The binder covered a surface built around an exposed β-strand of the target, with hydrophobic patches beside it and the start of a short helix at one edge. The target was a putative 3-methyladenine DNA glycosylase from Bacillota, and the binder a 63-residue minibinder. All structures and outcomes here were computed by a model, and none was measured.

Target sequence: MRDTVTVARDLIGKYICHTVNEQQLICRITETEAYTGVLDKACHAYGNRRTNRTEALYLSGGHAYVFLIYGMYYCMNIVTEPQNTPCAVLLRGCEPISPLETLSQNRYKKSYNELNSYQKKNFSNGPGKLAKALAITKNQNKMSLLQNDFFLFEKENDTPPHICVSARINIDYAEEYALKPWRFFEAQ

Starting binder: MPSEPVSTFVSSTARLWRRASSPEERREVERTLRLLEGMRIIDINGRPIGSASAAEVLAALRR

Computed backbone of the complex, before any changes:
């Protein structure tokens, strides 16, 4: 079992698939953050806080943890580590791959060909944006990512991505953990 | 057993190809099928579970 920080880095350039209405919604992961469990002041399980909401984090690695932020959007996380070690990787950004029309209808309620350049650039470069494009909601919470309709994949012979590292975003409340280099993203 | 998700995914996508009602829809689904060529399903640790072969993709397109 690879540690959470390693998983977060290694997911850059991999793909996620969610099948909805017999359509395979595919995005390529371009930005992640690692949340390292009970000692991490930015993690929902900080201090071993096990609640109905955080229960998903305590599943074995490879399950989704999906939550809604106060009427704004869903955040998609992938649980890592063995059962009862509540660590996860947040998906913060991805590239829309296929089918572009369905992803666009999910994201913008518009045909892909009607999108302007700003909308195409900002299609799924945020956690709520990518969850909307992929039709990820509470229904995926606690689902295994080894389902026929919900899984990760890689492409044979893909060019390795150029990975950049930084501190995680919008976690100033996490004190010394705000400085940890646990955000990974693809450079162009 | 390890390749069941791949076979299901290829078959599901091929069904969408056959039901596509416009040339644009058909091209989009065909691009999805070609994306599956060389695809390797992985677990969270990056361990491959199964893969789509060129033969599987071609068979699905010919239906």
């Amino acid at each position: 079992m690879r540690d959470t920080v390693t998983v977060a880095r290694d997911l850059i350039g991999k793909y996620i698939c969610h099948t909805v209405n017999e359509q395979q919604l595919i995005c390529r992961i371009t930005e992640t953050e690692a949340y390292t469990g009970v000692l991490d002041k930015a993690c929902h399980a900080y201090g071993n806080r096990r609640t109905n909401r955080t229960e998903a984090l305590y599943l074995s690695g490879g399950h989704a943890y999906v939550f809604l932020i106060y009427g704004m959007y869903y955040c998609m996380n992938i649980v890592t580590e063995p059962q009862n070690t509540p660590c996860a990787v947040l998906l913060r950004g991805c590239e829309p791959i296929s089918p572009l029309e369905t992803l666009s209808q999910n994201r913008y309620k518009k045909s892909y060909n009607e999108l302007n350049s700003y909308q195409k650039k900002n299609f799924s470069n945020g956690p709520g944006k990518l969850a909307k494009a992929l039709a990820i909601t509470k229904n995926q919470n606690k689902m295994s990512l080894l389902q026929n309709d919900f899984f990760l994949f890689e492409k044979e012979n893909d060019t390795p991505p150029h990975i950049c590292v930084s501190a995680r975003i919008n976690i100033d409340y996490a004190e010394e953990y705000a400085l940890k280099p646990w955000r990974f993203f693809e450079a162009q | 057993m390890p390749s069941e998700p791949v076979s299901t995914f290829v078959s599901s996508t091929a069904r969408l190809w056959r039901r596509a009602s416009s040339p644009e829809e058909r091209r989009e689904v065909e691009r999805t099928l070609r994306l599956l060529e060389g695809m390797r399903i992985i677990d969270i640790n990056g361990r491959p579970i199964g893969s789509a072969s060129a033969a599987e993709v071609l068979a699905a397109l010919r239906r």

At the start, binder R40 and I42 paired their backbones with target E154 and L152. The binder's first helix set F9 against target C17, Q24 and I26, and its second helix ran past target I97 to L100.

Mutant 1, G to R at position 38 with I to F at position 41, left predicted affinity about level. Binder R38 kept the backbone hydrogen bond to target E156 and added bonds to the E156 and N157 backbone, but brought its positive charge near target K155, possibly cancelling the gain. Binder F41 touched target F151 as isoleucine had. The starting sequence remained the working design.

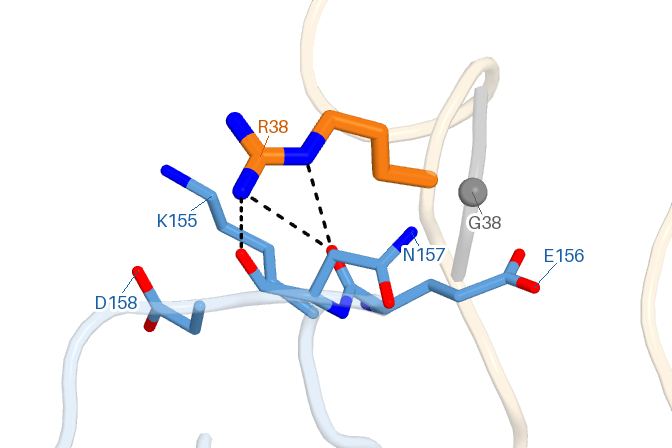
G to R at position 38, with the old side chain gray, the new one orange, and target K155, E156 and N157 blue. These views use one predicted model apiece and draw its polar contacts as dashes; only those that persist from model to model count as bonds in the text.

Mutant 2 combined E to D at position 28 with I to V at position 44, and predicted affinity rose. Binder D28 hydrogen-bonded to the backbone of target E101 as well as L100, plausibly capping that helix. Binder V44 stayed against target G61, G62 and I78 while giving up V7 and R2. Both edits entered the working design, their separate shares unknown.

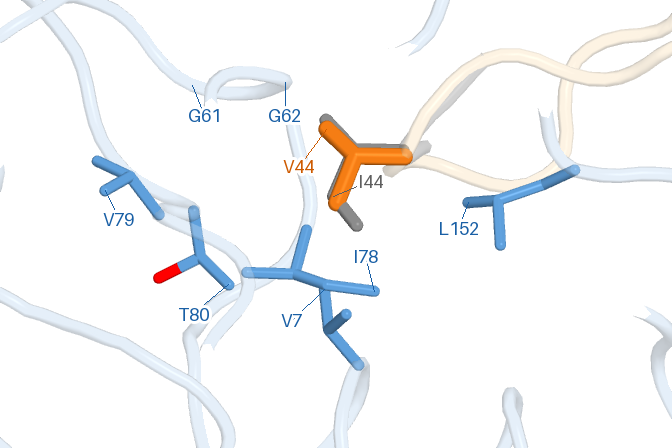
I to V at position 44, near target V7, G61, G62 and I78.

Mutant 3, I to Y at position 41 and I to R at position 42, was far less likely to bind, by the model. The isoleucines had lain against target F151 and against K14 and L152 to E154, respectively. Polar groups may suit this stretch poorly, but the mutant could not be placed reliably, so its contacts were unknown.

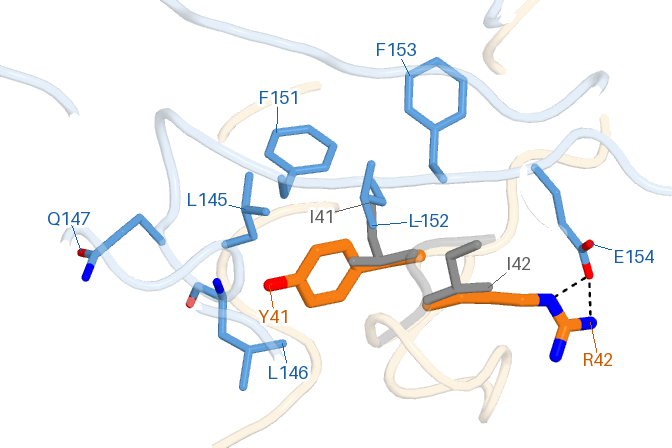
I to Y at position 41 and I to R at position 42, beside target F151 to E154.

In mutant 4, D to E at position 28 and V to P at position 44 were together expected to hurt. Binder E28 kept both hydrogen bonds, whereas P44 lost target G61 and I78 and met L146. Proline may have bent the loop away from its niche, though binder R31 also lost target L100.

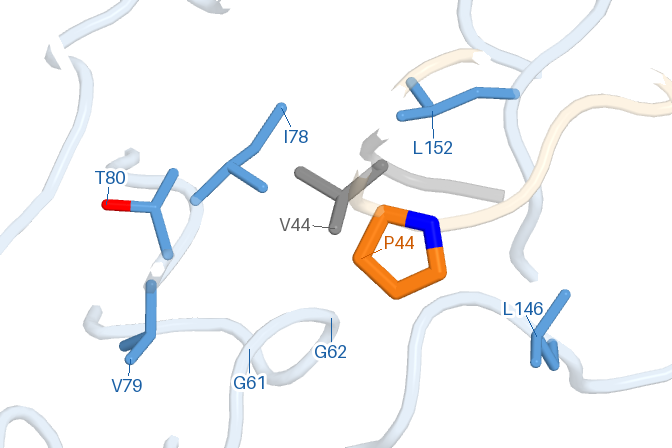
V to P at position 44, with target G61, G62, I78 and L146.

Mutant 5 carried F to S at position 9 and L to I at position 35, and the predicted effect was negative. Binder F9 had spanned target C17, Q24, I26 and F151, where serine held no lasting contact. Binder I35 kept target I97 but lost I26. Uncovering this largely hydrophobic patch was the likely cost.

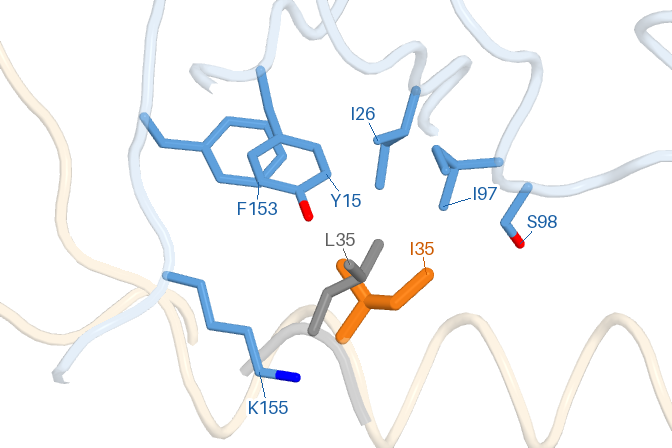
L to I at position 35, near target I26 and I97.

With L to A at position 35 and V to L at position 44 in mutant 6, predicted affinity fell sharply. Binder A35 reached neither target I26 nor I97, and binder F9 also left I26. Binder L44 kept valine's partners and added target T80 and R2. The contacts pointed toward lost packing at 35, without clearing leucine at 44.

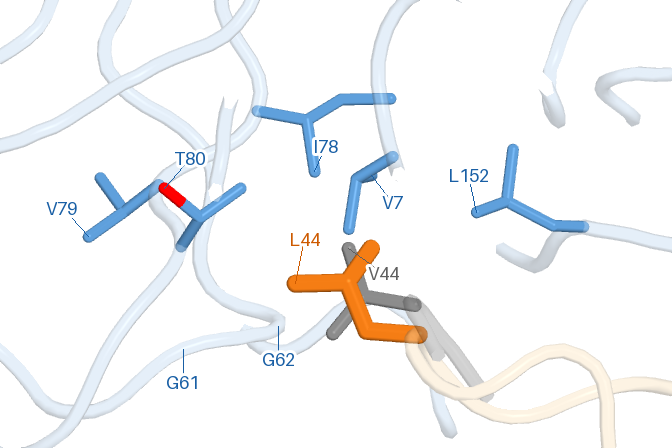
V to L at position 44, among target G61, G62, I78 and T80.

Mutant 7, D to E at position 28 plus I to L at position 49, was computed to be strongly unfavorable. Binder E28 came away from target P99 to E101, and binder L49 from target L146. Glutamate had held that site in other designs, so its extra length alone did not explain the loss.

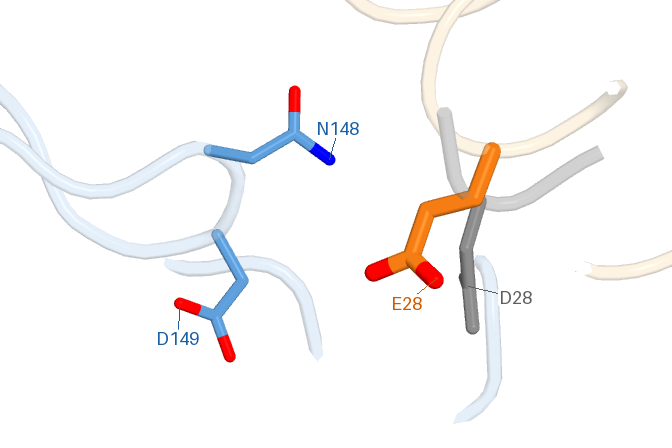
D to E at position 28, with the old binder overlaid on the new pose and target N148 and D149 drawn.

Mutant 8 made two edits, S to L at position 12 and E to Q at position 24, which were expected to help. Binder S12 had only grazed target Q24, while leucine rested on both it and target E22. Binder Q24 traded a hydrogen bond to target N113 for one to E101, probably also relieving repulsion between two glutamates. The working design took both edits.

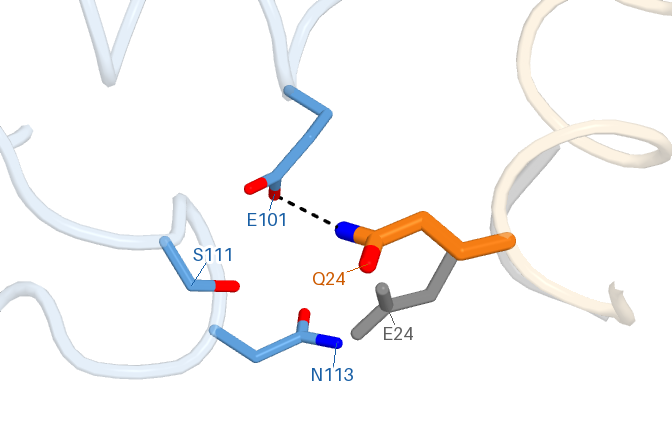
E to Q at position 24, near target E101, S111 and N113.

For mutant 9, T to H at position 13 and R to E at position 31, the predicted effect was strongly negative. Binder H13 preserved the hydrogen bond to target Q24. Binder R31 had bonded to the backbone of target I97 and leaned on L100, and glutamate did neither. It cannot donate a hydrogen bond to a carbonyl, which may have mattered, as may binder F9's loss of target I26.

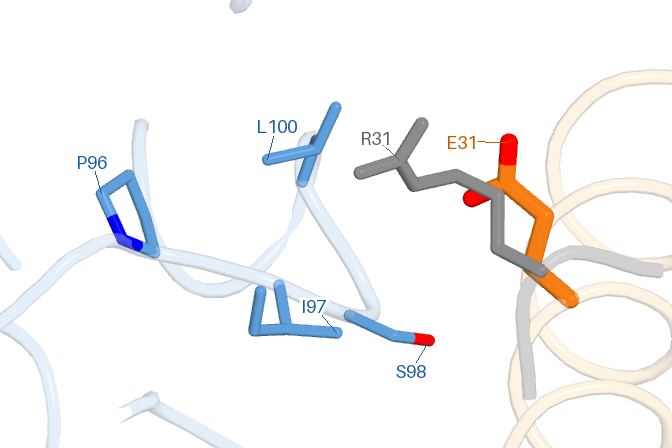
R to E at position 31, beside target I97, S98 and L100.

Mutant 10, E to A at position 4 with I to F at position 42, was computed to be neutral and was not kept. Binder position 4 only brushed target N148 either way. Binder F42 retained the strand pairing and added target L11, suggesting room for a ring, although binder V44 lost target I78.

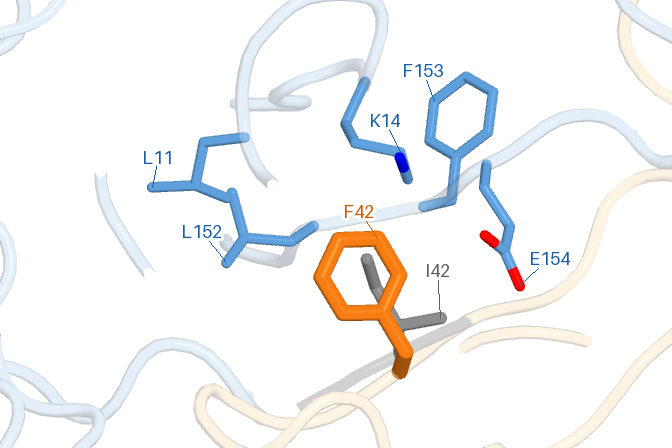
I to F at position 42, with target L11, K14 and L152 to E154.

Mutant 11 paired Q to S at position 24 with D to L at position 28, and predicted affinity dropped steeply. Binder S24 no longer engaged target E101. Binder L28 still touched target P99, but its side chain could not hydrogen-bond to the L100 and E101 backbone. Together the edits appeared to remove the polar hold on this helix.

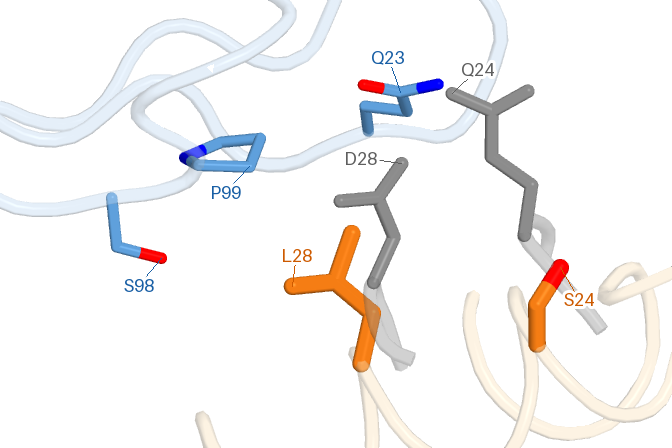
Q to S at position 24 and D to L at position 28, with the old binder overlaid on the new pose near target Q23, S98 and P99.

Mutant 12, Q to R at position 24 and R to A at position 34, was about as likely to bind as the working design, by the model. Binder R24 replaced the hydrogen bond to target E101 with a salt bridge. Binder position 34 bonded to target K155 through its backbone, which alanine preserved. Neither edit was adopted.

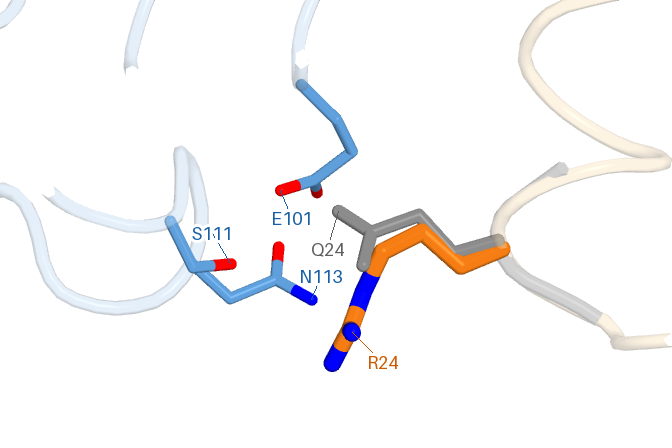
Q to R at position 24, near target E101 and N113.

In mutant 13, M to V at position 39 and I to M at position 41 were computed to be unfavorable. Binder M39 had bridged target F151 and F153, while valine reached only F153. Binder M41 kept target F151 and added L146, apparently without making up for the shorter side chain at 39.

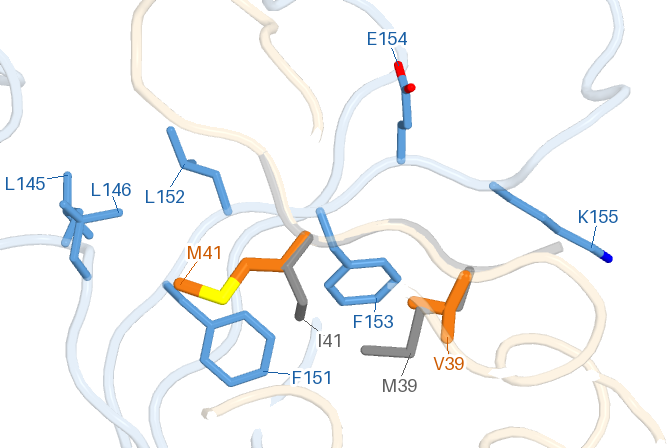
M to V at position 39 and I to M at position 41, with target L146, F151 and F153.

Mutant 14 brought P to T at position 5 and I to V at position 41, and the predicted effect was positive. Binder P5 had rested on target Q147, N148 and F151. Threonine kept the latter two and added hydrogen bonds to N148, which binder E4 now also lay against. Binder V41 still touched target F151. Both edits were carried forward.

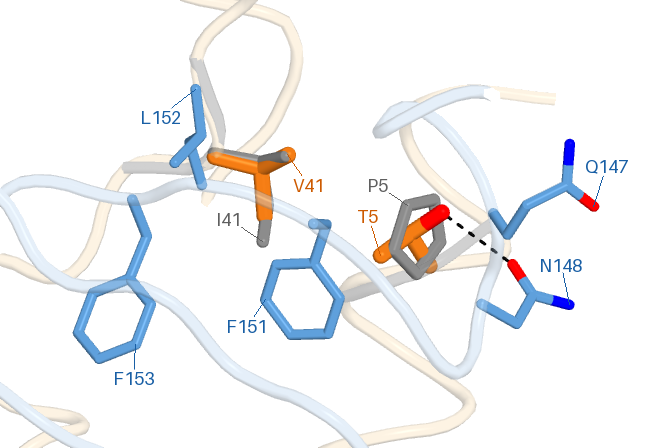
P to T at position 5 and I to V at position 41, near target Q147, N148 and F151.

Mutant 15, P to A at position 2 and T to P at position 5, made little difference to predicted affinity and was set aside. Binder position 2 stayed off the interface. Binder P5 lost threonine's hydrogen bonds to target N148, while binder T8 gained one. Either T8 compensated or those bonds had contributed little to mutant 14.

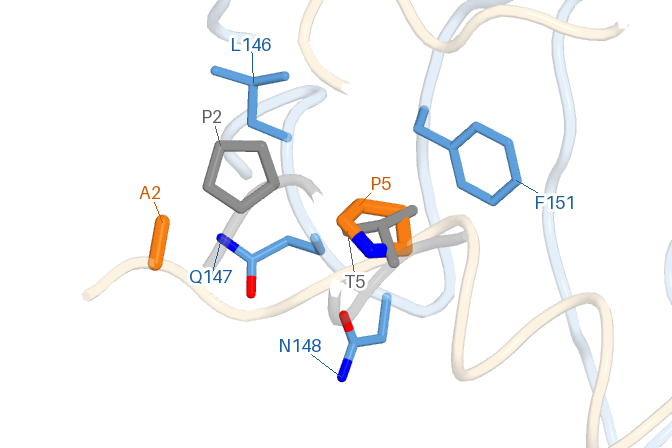
P to A at position 2 and T to P at position 5, with target Q147, N148 and F151.

The best design overall was mutant 14, which included the edits of mutants 2 and 8. Its predicted affinity was far above that of the starting binder.

Final binder: MPSETVSTFVSLTARLWRRASSPQERRDVERTLRLLEGMRVIDVNGRPIGSASAAEVLAALRR

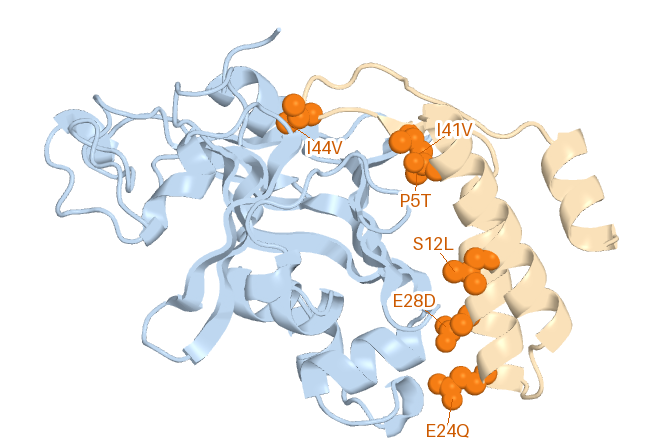
The final complex, with the target pale blue, the binder pale orange and side chains changed from the start as orange spheres.

The predictions favored a hydrophobic center, with binder F9 and L35 around target I26, M39 across target F151 and F153, and a paired strand bearing nonpolar side chains at 41 and 42. Valine at 44 suited the niche by target G61, G62 and I78. At the target's short helix they favored hydrogen bonding from binder D28 and R31, with glutamine or arginine at 24 facing target E101. On the binder's first helix, leucine at 12 was favored, and position 5 accepted threonine or proline.

The predictions argued against shrinking binder residues 9, 35 or 39, putting polar side chains at both 41 and 42, placing proline at 44, replacing D28, or reversing the charge at 31. Because every mutant carried two edits, these single-position preferences remained inferences.